Designing a minibinder against a DUF1465 family protein

The target is a DUF1465 family protein from a Geminicoccaceae bacterium, and the sequence used here may be one domain of it. Its site is a mostly helical surface, where small and hydrophobic side chains lie among charged ones, with loops at the edges.

Target sequence: MSVVPLGSHGPSRRRSLLDMLLDEAVELAEAVRDYISERIPQDVNAVNAVDRLRESAEISRITSRVSFSVAWLLSRRAVLAGEISHEESLDDAYRLGGTGICDVEGDLPSTAPSRFLGLSQRSHSLYTRIARLDRDLDGRAGPLPG

The starting binder, 63 residues long: NKLEEEDEEFRKELLKILKEIIKLLKQNKDKEVAEEELAEIVFEFRQKIEKYPEEFLEEEEEE

Structure prediction before any mutation:
Amino acid sequence: MSVVPLGSHGPSRRRSLLDMLLDEAVELAEAVRDYISERIPQDVNAVNAVDRLRESAEISRITSRVSFSVAWLLSRRAVLAGEISHEESLDDAYRLGGTGICDVEGDLPSTAPSRFLGLSQRSHSLYTRIARLDRDLDGRAGPLPG
Amino acid sequence: NKLEEEDEEFRKELLKILKEIIKLLKQNKDKEVAEEELAEIVFEFRQKIEKYPEEFLEEEEEE
């Protein structure tokens, strides 16, 4: 009934899901790096300690989301490269980590800078999509396509 | 004061992690086969990020 038309790019240039997610992860990591670099000194935007600590907690959550997402994605690449068997890759060491921290939606006021709100939302979206893929690993006979 | 200094150091540690992620991803993207096994590199990275709270306390020492 609901069949989603698939865009096809040509066989030799088709980007895999893992490649697309890795590219998204790189872009996000670079954006977060730039944001943190600009806000390490005490600056005028965080005039009280509570607001700065709230921002730091969210930055930590964003960083964890990116970190665990990248580790997961590279683990899947290792399976496709034959370095880890599919069965071995289902072990906890290669599954998505950060449950309880990374899956929680950020607690930021609507007055937070829109750039930062966007980073929070992008990292949550990436992590959540990877979490869905990770749960699907249990029902697969073989690895995600590379 | 102390809380502000600790927070600044915390952000510096988060920045170090992000720089490592970017380096790892770019090295992987530029080479189809790393000189070292990808699985070993990822396993060591995974263990590092799972120890972030403990590692923050130990980052007071020089690398």
């Amino acid at each position: 009934m609901s069949v989603v038309p698939l865009g096809s790019h040509g066989p030799s240039r088709r980007r895999s899901l893992l490649d697309m997610l890795l590219d998204e992860a790189v872009e996000l990591a670079e954006a977060v790096r730039d944001y943190i670099s600009e806000r390490i000194p005490q600056d005028v935007n965080a005039v009280n300690a509570v607001d700065r600590l709230r921002e730091s907690a969210e930055i930590s959550r964003i960083t964890s989301r990116v970190s665990f997402s990248v580790a997961w994605l590279l683990s899947r690449r290792a399976v496709l490269a034959g370095e880890i068997s599919h069965e071995e890759s289902l072990d906890d060491a290669y599954r998505l980590g950060g449950t309880g921290i990374c899956d929680v939606e950020g607690d930021l006021p609507s007055t937070a800078p829109s750039r930062f709100l966007g980073l929070s939302q992008r990292s949550h979206s990436l992590y959540t999509r990877i979490a869905r893929l990770d749960r699907d690993l249990d029902g697969r006979a073989g690895p995600l396509p590379g | 004061n102390k809380l502000e200094e600790e927070d600044e150091e915390f952000r510096k540690e988060l920045l170090k992690i992000l720089k490592e992620i970017i380096k790892l991803l770019k090295q992987n993207k530029d080479k189809e086969v790393a000189e070292e096994e990808l699985a070993e590199i990822v396993f060591e990275f995974r263990q590092k990020i799972e120890k972030y709270p403990e590692e923050f306390l130990e980052e007071e020492e020089e690398e």

The binder meets the site with two helices. The first runs from around target Gln42 and Arg52, past Thr63, to Val26 and Asp23. The second lies against target Ser67, Phe68, Ala71 and Leu74. All structures and outcomes here are computed rather than measured, with effects on binding inferred from models of the complex. Each design is made from the running best and compared with it.

The first design, A39L in the second helix, is a poorer predicted binder. Ala39 touches target Ile84 and makes a backbone hydrogen bond to Glu83. Leucine loses both and meets target Ala71 and Tyr94, while several first-helix contacts disappear. The larger side chain may change how the whole binder sits.

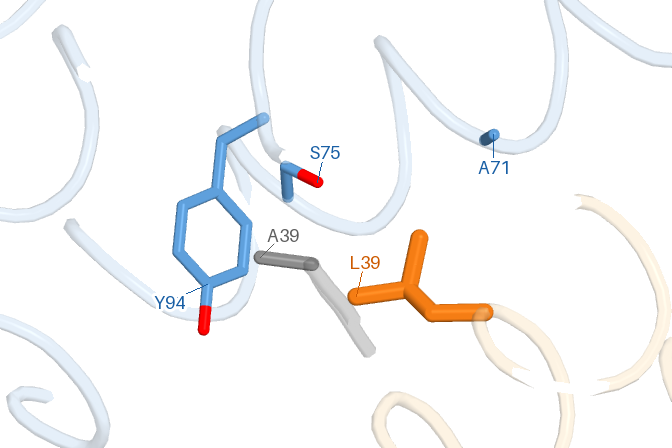
A39L beside target Ala71, Ser75 and Tyr94, with the old binder overlaid on the new pose, the old side chain gray, the new one orange and target residues blue. Throughout, dashed lines are the polar contacts of just the one model drawn; the text follows the consensus of the predictions, so the two can differ.

With K29M in the first helix and E36K in the second, computed binding goes down sharply. Methionine rests against target Asp23 and Val26 but cannot keep the salt bridge that Lys29 makes to Asp23. Glu36 has no lasting contact, and its replacement only grazes target Glu83. The lost charge pair is a plausible cost, though the two substitutions cannot be separated.

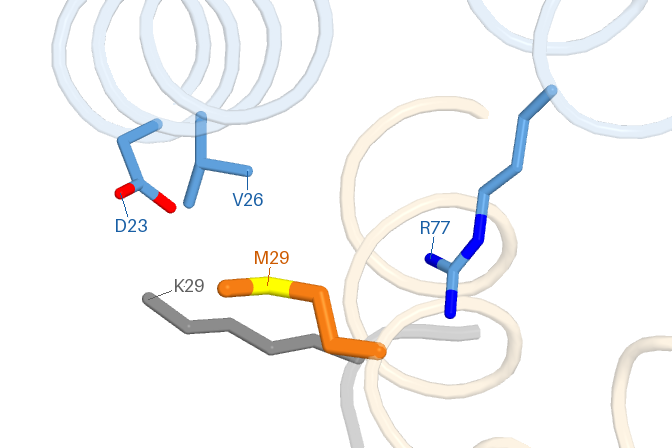
K29M with target Asp23, Val26 and Arg77.

Pairing E35P with L57Q, both in the second helix, comes out behind in the prediction. Neither original residue holds the target consistently. Pro35 brushes target Ala81 and Glu83, and Gln57 reaches Ile101, but binder Arg11 and Leu18 lose some of their contacts. Either substitution could be responsible.

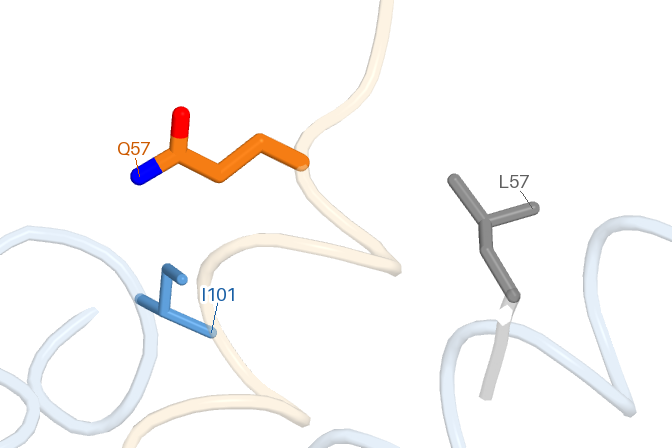
L57Q near target Ile101, with the old binder overlaid on the new pose.

E4L, early in the first helix, leaves computed binding about the same. Glu4 touches target Gln42 and forms a backbone hydrogen bond with it, whereas leucine lies against Val44, Ala49 and Arg52. One set of contacts seems to compensate for the other, and the running best is unchanged.

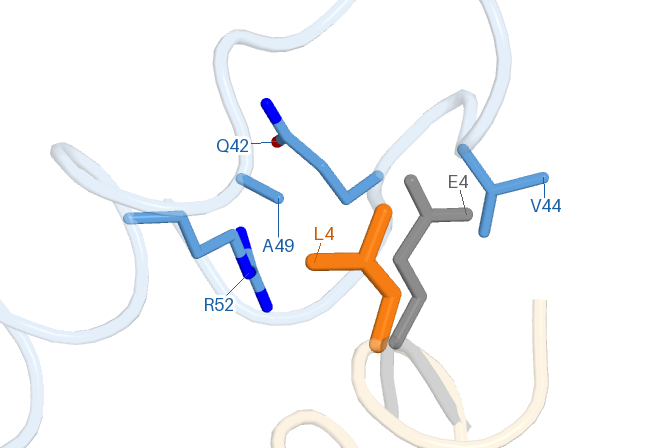
E4L among target Gln42, Val44, Ala49 and Arg52.

When L15P and K26E enter the first helix together, the modelled interface deteriorates severely. Beforehand, Leu15 leans on target Arg33 and Lys26 forms a salt bridge with target Glu30. Afterwards the binder cannot be placed reliably. Both substitutions are suspect: proline lacks the amide hydrogen needed in mid-helix, and glutamate would put negative charge beside Glu30.

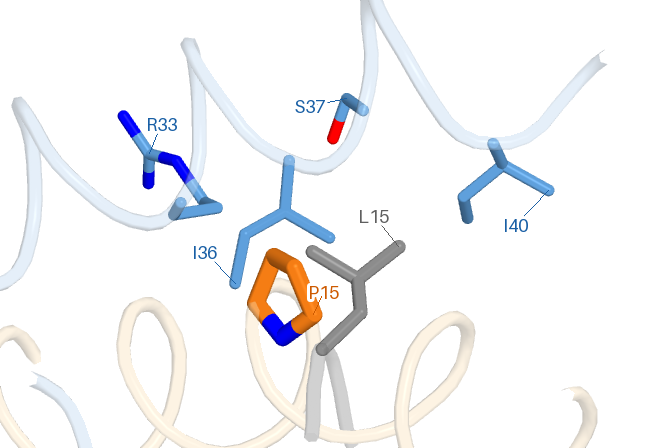
L15P near target Arg33, Ile36, Ser37 and Ile40, with the variant overlaid on the earlier pose.

L3N, at the start of the first helix, gives a much poorer predicted binder. Neither side chain stays in contact with the target, so direct interactions do not explain this. Nearby, binder Asp7 loses target Leu53 and Ser56, and binder Glu8 loses Ile40. Asparagine favors helices less than leucine does and may unsettle this end.

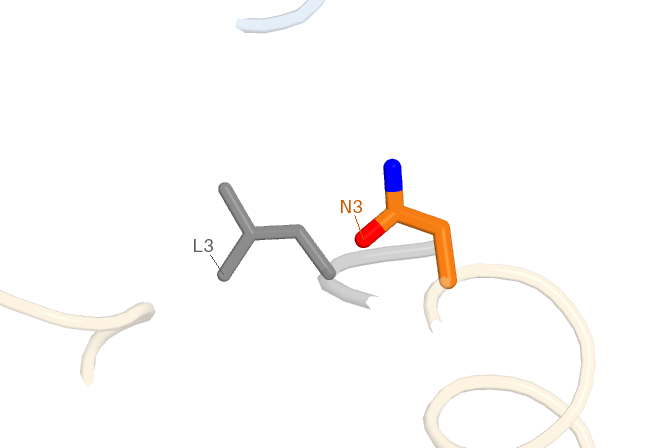
L3N, with no target residue close enough to be drawn.

Computed binding goes up with K12R and L18V, both in the first helix. Arg12 touches target Ile40, just as lysine does. Val18 keeps leucine's contacts with target Ala29, Val32, Arg33 and Thr63, giving up Ile36. A smaller hydrophobic residue may settle more easily here, but the gain belongs to the pair, and both are carried forward.

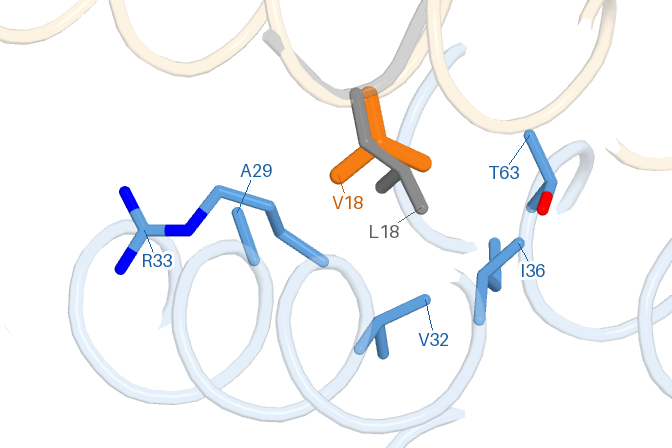
L18V among target Ala29, Val32, Arg33, Ile36 and Thr63.

Next come A34T, in the connecting loop, and P53A, in the second helix, and the modelled interface improves. Position 34 has no persistent target contact either way. Pro53 only skims target Ser60 and Ser64, while alanine meets Phe68. Removing proline may make the helix more regular, although this is not tested alone and binder Leu38 loses its contacts. Both substitutions join the running best.

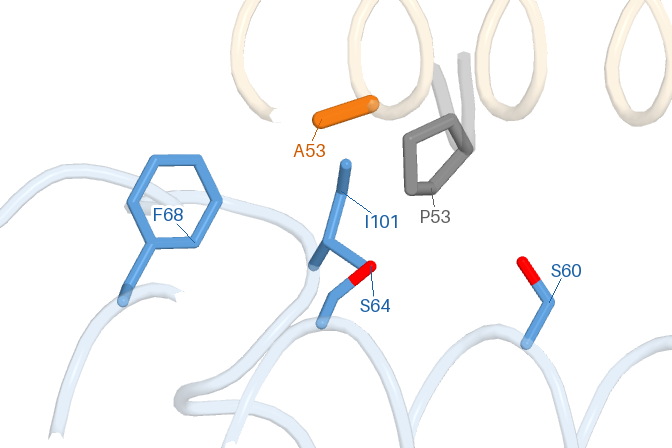
P53A with target Ser60, Ser64, Phe68 and Ile101.

N28A, near the end of the first helix, comes out ahead in the prediction. In the running best, Asn28 lies against target Leu74; alanine instead has a backbone hydrogen bond to target Arg77. Binder Glu35 also gains a salt bridge to Arg77 and Phe43 gains target Ala93, while the Lys26 bridge to target Glu30 is lost. The small side chain may give Arg77 room to engage. Ala28 is kept.

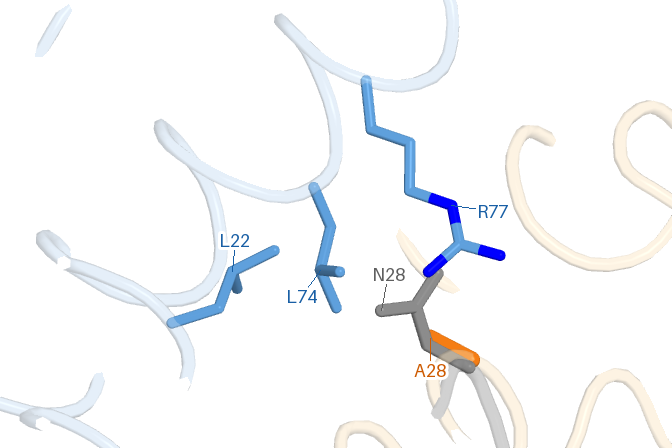
N28A with target Leu22, Leu74 and Arg77.

With R11L in the first helix, computed binding hardly moves. Arg11 forms a salt bridge with target Glu55 and hydrogen bonds to Ser56 and the backbones of Arg39 and Arg52, but sits close to those arginines' positive charges. Leucine gives up the polar bonds while still touching target Arg39, Ile40, Ser56 and Ile59, and binder Asp7 gains a bridge to Arg39. Hydrophobic contact and reduced repulsion may offset the losses. The running best retains arginine.

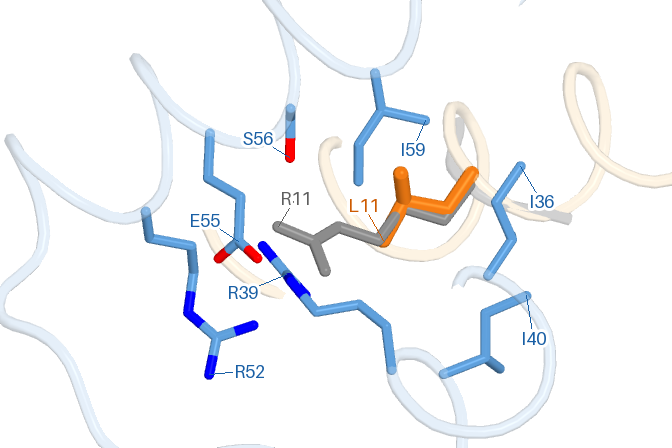
R11L among target Arg39, Ile40, Arg52, Glu55, Ser56 and Ile59.

Combining E35P with E50A in the second helix sends computed binding steeply down. Proline touches target Ala78 and Glu83 but forfeits the Glu35 salt bridge to Arg77. Ala50 loses only a faint contact with target Phe68. The bridge looks the likelier cost, though neither substitution is isolated.

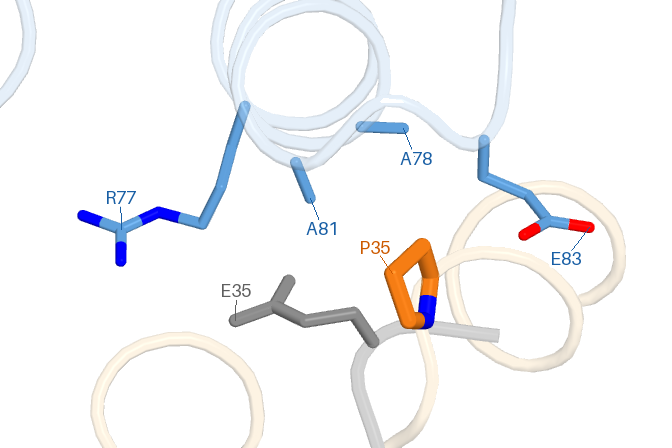
E35P with target Arg77, Ala78, Ala81 and Glu83.

R11N in the first helix and E36K in the second together come out far behind in the prediction. Asn11 hydrogen-bonds to target Arg39 and touches Ile40, but no longer reaches Arg52, Glu55, Ser56 or Ile59. Lys36 contacts target Glu83, replacing a negative charge close to it. That ought to be favorable, yet the pair as a whole loses ground.

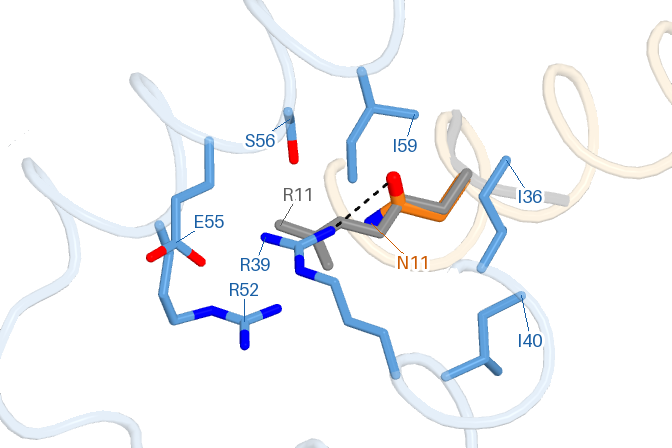
R11N with target Arg39, Ile40, Arg52, Glu55, Ser56 and Ile59.

The modelled interface deteriorates markedly under D7E and L25Y, both in the first helix. Glu7 preserves the salt bridge to target Arg52 but loses Leu53 and the hydrogen bond to Ser56. Tyr25 keeps target Val26, leaves Ala25 and Val70, touches Leu22 and hydrogen-bonds to Asp23. Binder Arg11 also loses its bonds to the target backbone. Either larger side chain may be too long for its place.

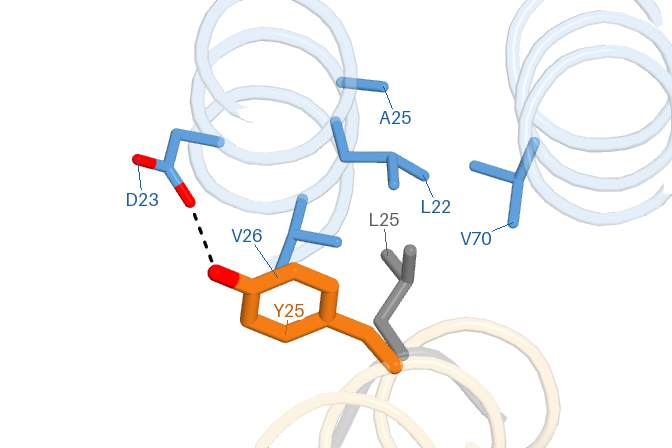
L25Y among target Leu22, Asp23, Ala25, Val26 and Val70.

R11N on its own is a poorer predicted binder. Asparagine again reaches only target Arg39 and Ile40, and binder Asp7, Glu8 and Arg12 lose contacts too. Since leucine is tolerated, the position seems to need enough side chain to span from target Ile40 to Ile59, with charge optional. The drop is smaller than with E36K included, suggesting that Lys36 adds a cost its contacts do not explain.

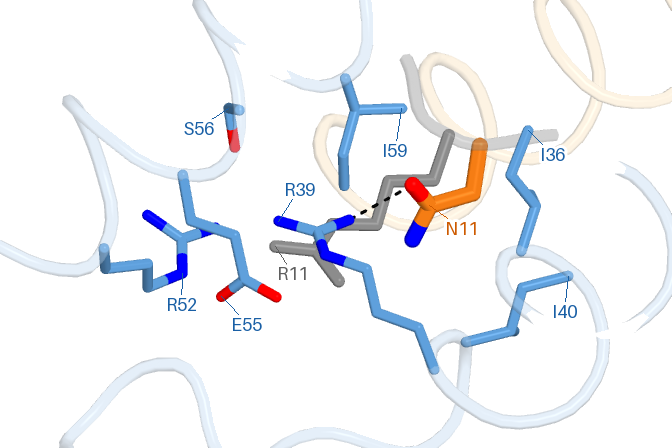
R11N as a single substitution, with target Arg39, Ile40, Glu55, Ser56 and Ile59.

For I21W, in the first helix, computed binding goes down a long way. Ile21 fits against target Val66, Ser67 and Val70. Tryptophan adds Ala29 and a hydrogen bond to Ser67 but loses Val70, and binder Val18 and Leu25 shed hydrophobic contacts. The bulky ring probably props its neighbors away from the surface.

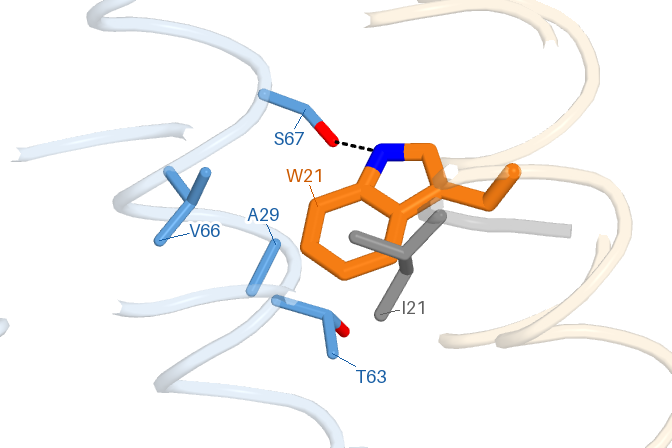
I21W with target Ala29, Thr63, Val66 and Ser67, the old binder overlaid on the new pose.

I22R, one position along the same helix, makes a far poorer predicted binder. Ile22 lies against target Ala29, Glu30 and Arg33, and with arginine the prediction finds no dependable placement. Although Glu30 offers an opposite charge, a long charged side chain is probably hard to accommodate against Ala29 and beside Arg33.

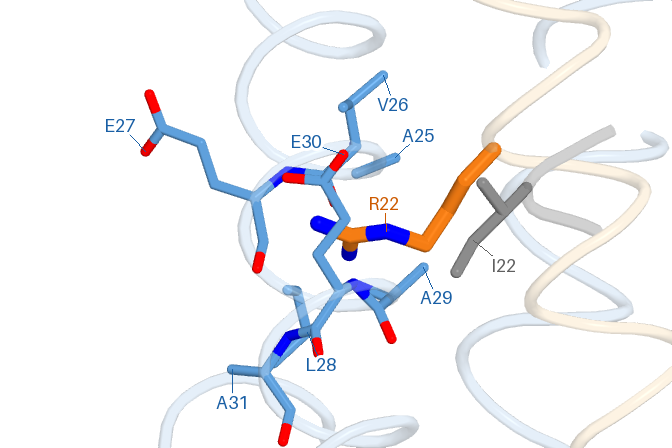
I22R near target Val26, Ala29 and Glu30, with the variant overlaid on the earlier pose.

The best design overall carries K12R, L18V, N28A, A34T and P53A. It comes out far ahead of the start in the prediction, and its interface is modelled with confidence.

Its sequence: NKLEEEDEEFRRELLKIVKEIIKLLKQAKDKEVTEEELAEIVFEFRQKIEKYAEEFLEEEEEE

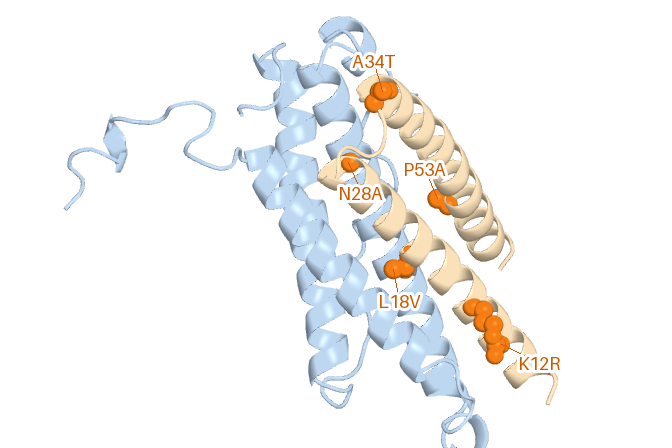
The final complex, with the target pale blue, the binder pale orange and side chains that differ from the start as orange spheres.

What the predictions favor on this target is a helix with a row of moderately sized hydrophobic side chains. Binder Leu14, Val18, Ile21, Ile22 and Leu25 cover the strip formed by target Val26, Ala29, Val32, Ile59, Thr63, Val66 and Val70. The second helix adds Val42, Phe43, Arg46, Ile49 and Ala53 around target Phe68, Ala71, Leu74 and Tyr94. Binder position 11 accepts arginine or leucine, position 4 accepts glutamate or leucine, and position 28 does better with alanine than asparagine.

Around this core, the favored designs pair binder Asp7 with target Arg52, Lys29 with Asp23, and Glu35 with Arg77, though none of these bridges is tested alone. The predictions argue against tryptophan at binder position 21, arginine at 22, leucine at 39, and asparagine at 3 or 11. Added helical prolines, tyrosine at 25 and lysine at 36 also appear unfavorable, but only on evidence from paired substitutions.